Nanobody mutations against a Flavobacteriaceae DUF4249 protein

A glycine, with no side chain to shield its backbone, sits in a loop beside aromatic-rich strands at this site on a DUF4249 family protein from Flavobacteriaceae. The binder is a nanobody (VHH). All structures here are models, and each effect comes from comparing computed interfaces, with nothing measured.

Target sequence, possibly one domain of the protein: MLKKITAMKRVLLILLAPLLMATQCEDDFVDSGFETTYLIQNDTNDDLFLLENGQFTTIVARTLVPIASDLNPDTEPIRPSQTVALTHIKLYRSQGGDFILVYQQDPINDESWDFEEPESNRFEYTLTITDTVIDGG

Starting nanobody: QVQLAETGGGLVQPGGARTLSCAASESTLRIVLMGWYRQAPGKPRELVAEILRNGDPDYGDSLKGRFTISRDNAANTVNLQMNNLAPEDTALYYCNATVPKGGDFGNYWGQGTQVTVSS

In silico complex, binder last:
Amino acid sequence: MLKKITAMKRVLLILLAPLLMATQCEDDFVDSGFETTYLIQNDTNDDLFLLENGQFTTIVARTLVPIASDLNPDTEPIRPSQTVALTHIKLYRSQGGDFILVYQQDPINDESWDFEEPESNRFEYTLTITDTVIDGG
Amino acid sequence: QVQLAETGGGLVQPGGARTLSCAASESTLRIVLMGWYRQAPGKPRELVAEILRNGDPDYGDSLKGRFTISRDNAANTVNLQMNNLAPEDTALYYCNATVPKGGDFGNYWGQGTQVTVSS
């Protein structure tokens, strides 16, 4: 009796583990139709590394990478300077085993981001990084 | 494999100061980023401070300039000087080390050291 109950609990917990984690992951998985996404377009020949909250995100050379998103309670986009999902932008290049800061926005500058609404109530802000931008612009 | 050992926690009075130290089992010259995090009961873990191998520091948003991170590569340690401590700073403080791993990054955590600010 007890072993059968324990085995069913383990199977149920395995099946429920993705569901129980969904409280935080539901914000990542829920497509409300009012999401603002923030992206970096790496138009350089170097891999770039975004450092935020102790975590590096690799932005491979010549790729577009989403770096954050925010849920809009209304039908309006959330500007990069106003989202809680971004506080600053720090991009690094790897050189000789060190990470060298090559681009920074602190505070976030909305004019540097290109806005698109690819679908109704789907908002995108893209920051494009070019060799001219990281070499001083 | 990096092992981290935090020291310096304990009980402190409000307004007091404390230095936390994190010792790494391997040379900190191979660790590209070291950081201090804290977690109070019922709260998410948050970044306190971080420092790149070249000594470039950064701090979590809520700390009001009261904390200073420093890196002593000769001693293989990273230190967190905490000043003007308040009961809100009571938390378990963790050290973290980031090491490059085949085009990606590995993260290693210490066991944590408790700082308790008396109310």

Numbering runs sequentially along each chain, not by an antibody scheme. The starting nanobody lays Val32, Leu33, Leu52, Thr98 and Phe105 on a hydrophobic patch formed by the target's Phe49, Leu51, Phe56, Tyr92 and Phe99. Its Arg53 and Asp58 form salt bridges with target Asp98 and Lys90, respectively. Every mutation is in the nanobody, and each mutant is made from and compared with the current lead, initially the starting design.

1. Problem: What follows from asparagine in place of Thr98 and tyrosine in place of Pro100, both in CDR3? Solution: Predicted binding is stronger, and this mutant becomes the current lead. Asn98 keeps threonine's contact with target Phe56 and adds a hydrogen bond to the backbone of target Gly54. Proline had no steady partner, whereas Tyr100 rests on the target's Phe49 and Phe99. Framework Tyr37 also bonds to that glycine's backbone, while Leu33 loses touch with it. Either the polar bond or the added aromatic packing could account for the gain.

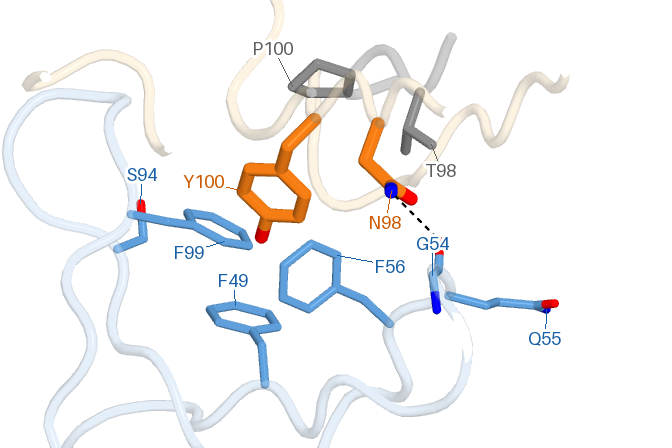
Asparagine in place of Thr98 and tyrosine in place of Pro100 near target Phe49, Gly54, Phe56 and Phe99, with old side chains gray, new ones orange and target residues blue. Only one of the repeated predictions is pictured each time, with dashes for its possible hydrogen bonds; the description keeps to bonds found in a majority of the models.

2. Problem: How does the lead respond to tyrosine in place of Leu52 in CDR2 and phenylalanine in place of Asn96 in CDR3? Solution: The calculation strongly disfavors the pair, and the lead stays. No reliable pose emerges. Leu52 lay against the target's Tyr92 and Phe99, and Asn96 hydrogen-bonded to the backbone of target Gly54. A phenylalanine side chain cannot make that bond, and tyrosine brings a hydroxyl to a greasy surface, so either may be responsible.

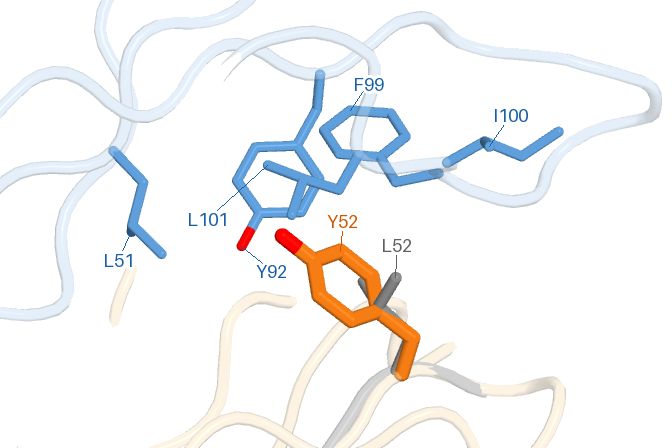
Tyrosine in place of Leu52, laid onto the earlier design's pose, near target Leu51, Tyr92 and Phe99.

3. Problem: What is the effect of glutamine in place of Asp58 in CDR2 and glutamate in place of Phe105 in CDR3? Solution: Predicted binding is much weaker, so neither is kept. The model cannot place this mutant with confidence. Neutral glutamine cannot reproduce the salt bridge to target Lys90, and glutamate puts a charge where a ring covered the target's Phe49, Phe56 and Phe99. Both are plausible costs.

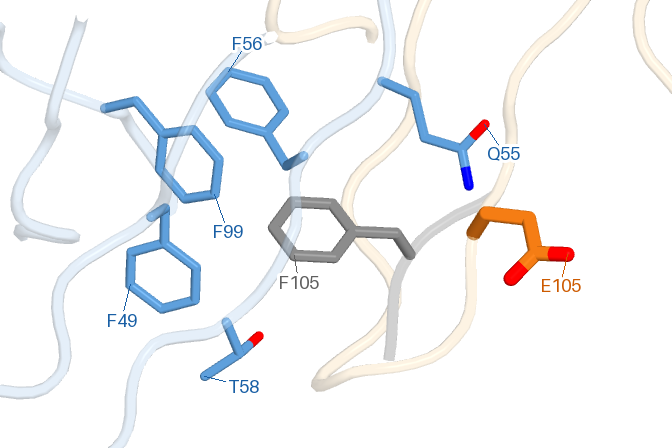
Glutamate in place of Phe105 near target Phe49, Phe56 and Phe99.

4. Problem: What happens with phenylalanine in place of Leu52 and proline in place of Phe105? Solution: The pair is expected to enhance affinity and joins the current lead. Phe52 retains leucine's contacts with target Tyr92 and Phe99 and also reaches Phe56. Pro105, though smaller, meets the same aromatic rings as its predecessor. The nanobody's Tyr100 gains target Ser94, and its Asp104 bonds to target Thr58. Its Glu50 loses a salt bridge to target Lys90, but its Asp61 no longer sits near the like charge of target Asp106. Fuller coverage of the aromatic patch may explain the benefit.

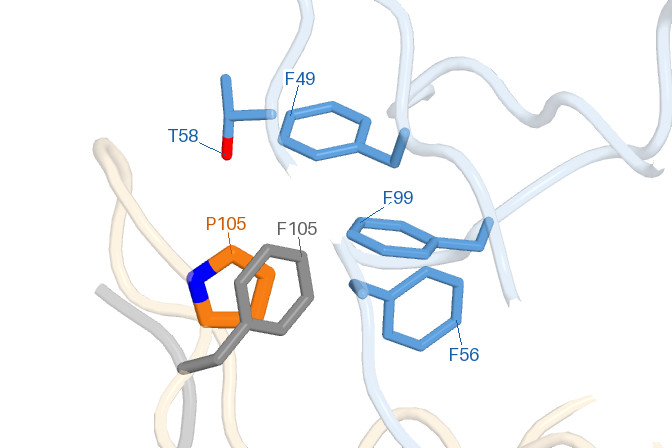
Proline in place of Phe105 near target Phe49, Phe56, Thr58 and Phe99.

5. Problem: How does CDR3 take leucine in place of Gly103 and methionine in place of Asn107? Solution: These mutations are predicted to be very harmful and are dropped. The binding pose becomes uncertain. Gly103 only grazed the target's Phe49 and Thr58, but the loop may need its flexibility. Asn107 lay against target Gln55 and hydrogen-bonded to the Gly54 backbone, a role for which methionine is poorly suited.

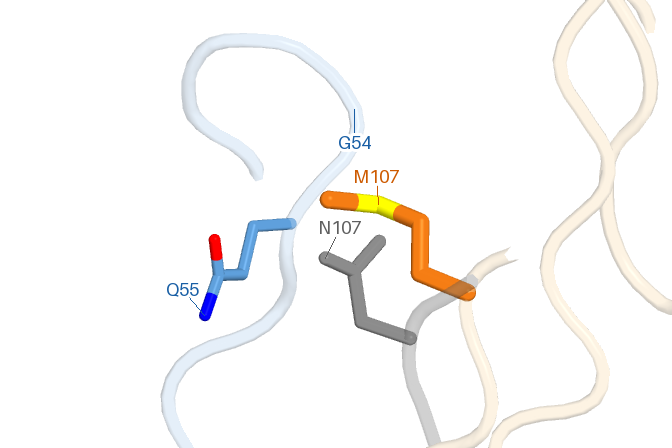
Methionine in place of Asn107 near target Gly54 and Gln55.

6. Problem: What comes of serine in place of Arg30 in CDR1 and phenylalanine in place of Pro105? Solution: The pair is predicted to be about neutral, and the lead is unchanged. Arg30 merely brushed the target's Gly96 and Gly97, and serine has no steady partner. Phe105 covers the same target rings as proline, and the side effects seen in mutant 4 reverse. Either nonpolar ring seems acceptable here, which hints that Phe52 supplied the earlier gain.

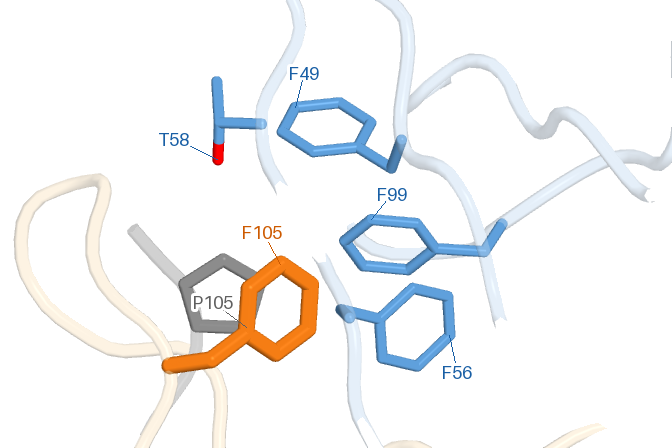
Phenylalanine in place of Pro105 near target Phe49, Phe56, Thr58 and Phe99.

7. Problem: What results from lysine in place of Arg30 and tryptophan in place of Phe52? Solution: A large drop in affinity is predicted, and the lead stands. Lys30 bonds to the backbone of target Gly96 and touches Gly97, while Trp52 keeps phenylalanine's partners. However, the nanobody's Tyr100 leaves target Phe49 and Ser94 for Gly97. The bulkier indole may disturb the neighboring packing, although lysine's part cannot be separated out.

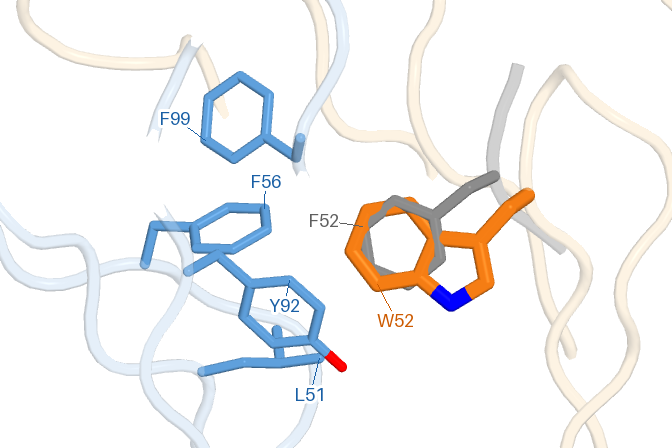
Tryptophan in place of Phe52 near target Phe56, Tyr92 and Phe99.

8. Problem: How does the design fare with asparagine in place of Arg53 in CDR2 and phenylalanine in place of Tyr100? Solution: Predicted binding is weaker, and the mutant is set aside. The short, neutral asparagine gives up the salt bridge to target Asp98. Phe100 stays on target Phe49 and Phe99 but trades Ser94 for Phe56. The nanobody's Pro105 loses target Phe49 and Phe99, and its Asp104 loses the bond to target Thr58. Lost charge pairing and a shifted CDR3 could both contribute.

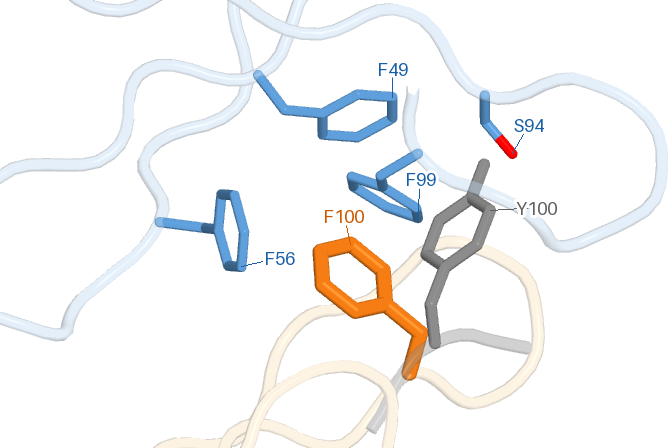
Phenylalanine in place of Tyr100 near target Phe49, Phe56, Ser94 and Phe99.

9. Problem: What do aspartate in place of Glu50 in CDR2 and lysine in place of Asn107 do? Solution: They are strongly disfavored by the calculation and go no further. No trustworthy complex is obtained. Glu50 had only marginal contact with the target's Leu51 and Lys90. Long, charged lysine probably cannot copy the fit of Asn107 against the target's Gly54 backbone, but the shortened acid may matter too.

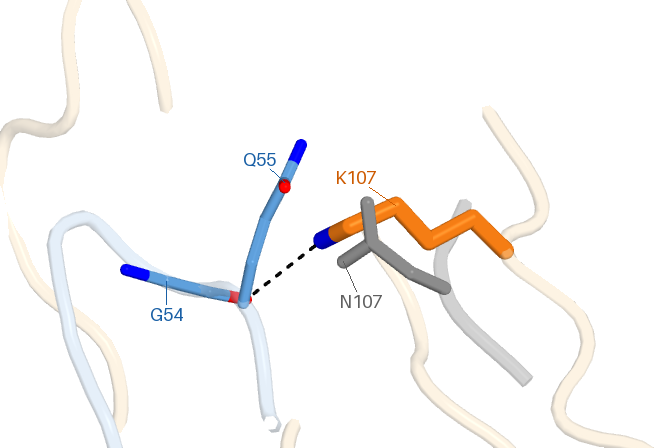
Lysine in place of Asn107 near target Gly54 and Gln55.

10. Problem: What follows from leucine in place of Phe52 and isoleucine in place of Asn98? Solution: The pair is expected to reduce affinity, so the lead holds. Leu52 keeps target Tyr92 and Phe99 but falls short of Phe56. Ile98 touches that ring but has no polar group for the target's Gly54 backbone. The nanobody's Glu50 regains its salt bridge and its Trp109 meets Gly54, apparently without making up for the losses.

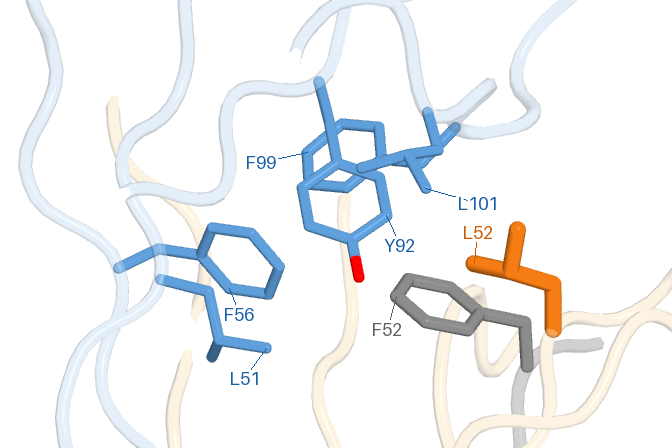
Leucine in place of Phe52 near target Phe56, Tyr92 and Phe99.

11. Problem: What is predicted for valine in place of Leu33 in CDR1 and threonine in place of Glu50? Solution: Computed binding is far weaker, and both are discarded. The model settles on no convincing arrangement. Leu33 rested on the target's Leu51 and Phe56, which the shorter valine may struggle to reach. Threonine also removes the negative charge near target Lys90.

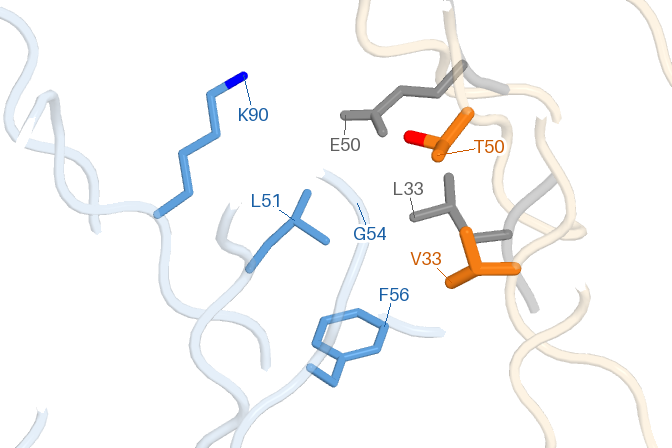
Valine in place of Leu33 and threonine in place of Glu50 near target Leu51, Phe56 and Lys90.

12. Problem: What happens when aspartate in place of Glu50 is combined with asparagine in place of Arg53? Solution: The combination is predicted to be very harmful, leaving the lead as it is. Asp50 skims target Leu51 but no longer reaches Lys90. The nanobody's Asn53 offers target Asp98 a hydrogen bond instead of a salt bridge, and its Tyr100 slips from target Phe49 to Gly97. The drop exceeds that of mutant 8, which casts suspicion on Asp50, though the light contacts at position 50 do not explain it.

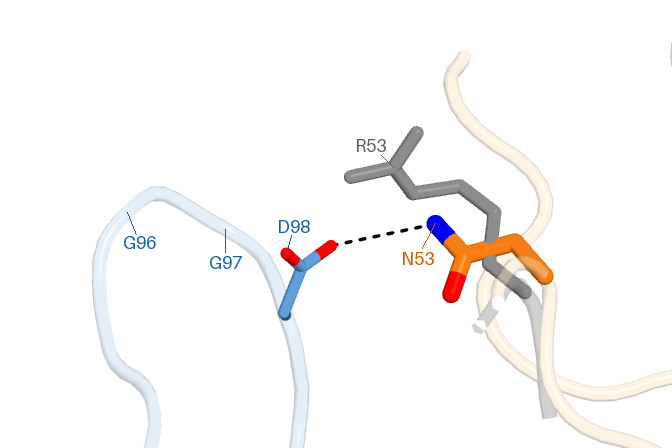
Asparagine in place of Arg53 near target Gly96, Gly97 and Asp98.

13. Problem: How does the interface respond to glycine in place of Asn98 and threonine in place of Asp104, both in CDR3? Solution: The calculation disfavors this mutant, and it is not retained. Thr104 preserves the hydrogen bond to target Thr58 and adds contact with Phe56. Gly98 hardly reaches that ring and loses the bond to target Gly54, from which the nanobody's Asn96 also detaches. A weakened polar network around the target glycine is the likelier cause.

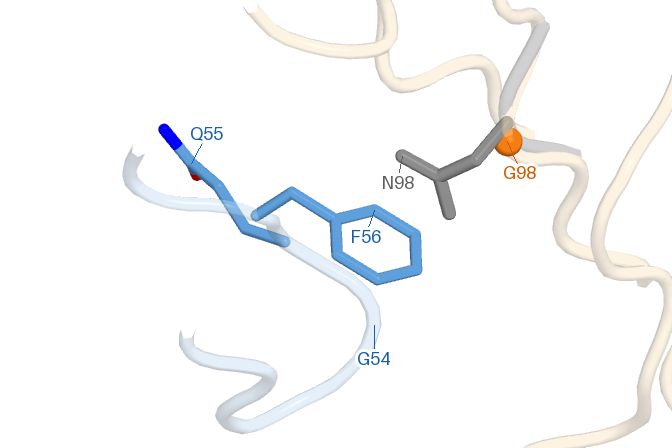
Glycine in place of Asn98 near target Gly54, Gln55 and Phe56.

14. Problem: What is the effect of histidine in place of Tyr100 and glutamate in place of Asp104? Solution: Affinity is expected to fall, and the lead remains. The smaller, more polar histidine keeps target Phe99 but loses Phe49 and Ser94. Glutamate has the same charge as aspartate, yet loses the bond to target Thr58 and finds no steady partner. Side-chain size may matter at both positions.

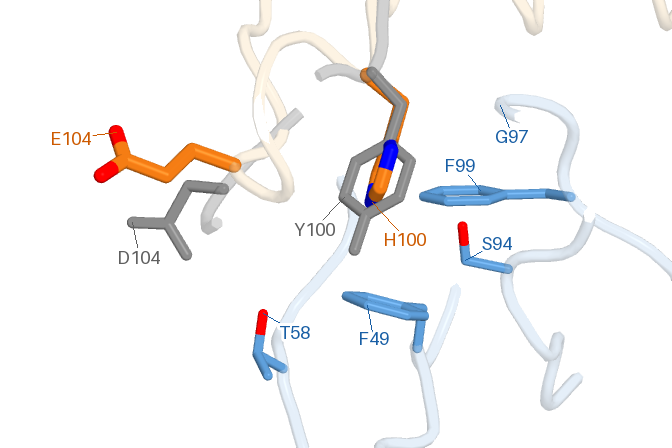
Histidine in place of Tyr100 and glutamate in place of Asp104 near target Phe49, Thr58, Ser94 and Phe99.

15. Problem: What comes of leucine in place of Val32 in CDR1 and lysine in place of Arg53? Solution: Predicted binding is much weaker, so neither is adopted. Leu32 touches target Phe99 as valine did. Lys53 keeps the salt bridge to target Asp98 and adds a bond to the Gly97 backbone. The nanobody's Asn96 loses its bond to target Gly54, but the contacts otherwise do little to explain so large a drop.

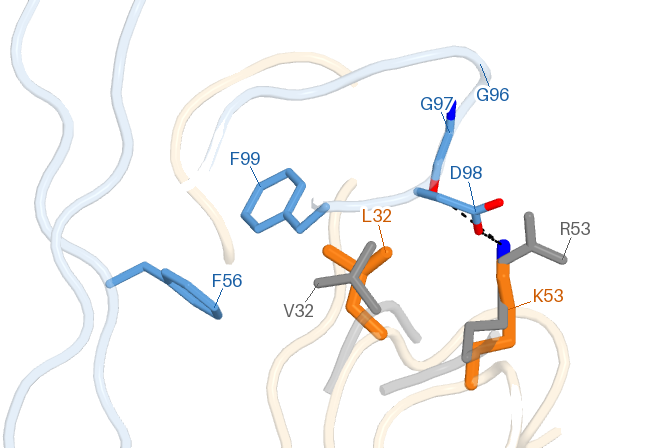
Leucine in place of Val32 and lysine in place of Arg53 near target Gly97, Asp98 and Phe99.

16. Problem: What results from aspartate in place of Arg30 and isoleucine in place of Val32? Solution: The calculation favors this mutant, which becomes the current lead. Asp30 gives up arginine's glancing contacts and makes no steady ones. Ile32 keeps target Phe99 and extends to Phe56, while the nanobody's Arg53 gains a bond to the backbone of target Gly97. Isoleucine retains valine's beta branch with extra reach, a plausible advantage, though aspartate may also contribute.

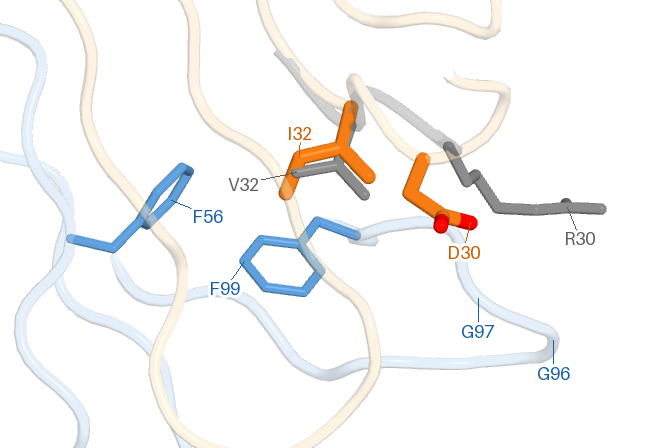
Isoleucine in place of Val32 and aspartate in place of Arg30 near target Phe56, Gly96, Gly97 and Phe99.

Mutant 16 is the best design overall, carrying Asp30, Ile32, Phe52, Asn98, Tyr100 and Pro105. Its interface is modelled with confidence, and its predicted binding is far stronger than that of the starting nanobody.

Final nanobody: QVQLAETGGGLVQPGGARTLSCAASESTLDIILMGWYRQAPGKPRELVAEIFRNGDPDYGDSLKGRFTISRDNAANTVNLQMNNLAPEDTALYYCNANVYKGGDPGNYWGQGTQVTVSS

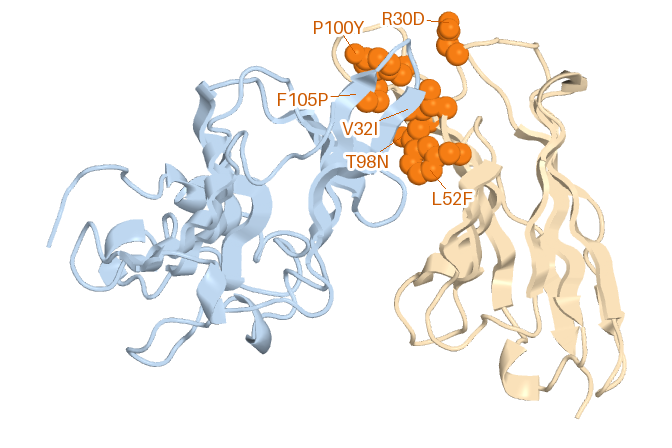
The final complex, with the target pale blue, the nanobody pale orange and side chains that differ from the start as orange spheres.

For this target, the predictions favor close nonpolar coverage of the patch around its Phe49, Phe56, Tyr92 and Phe99. The nanobody supplies this with Ile32, Leu33, Phe52, Tyr100 and either proline or phenylalanine at 105. They also favor hydrogen bonds to the target's Gly54 backbone, made by the nanobody's Tyr37, Asn96, Asn98 and Asn107. Around these, the preferred design pairs its Arg53 with target Asp98, its Asp58 with target Lys90 and its Asp104 with target Thr58.

Because the mutations came in pairs, the cautions are inferences. The predictions argue against replacing those asparagines, shortening Leu33 or Glu50, or placing a charge at 105. They also disfavor mutants with tyrosine or tryptophan at 52, histidine at 100, or leucine at 32 alongside lysine at 53. Position 30 appears more tolerant, accepting serine or aspartate without any steady target contact.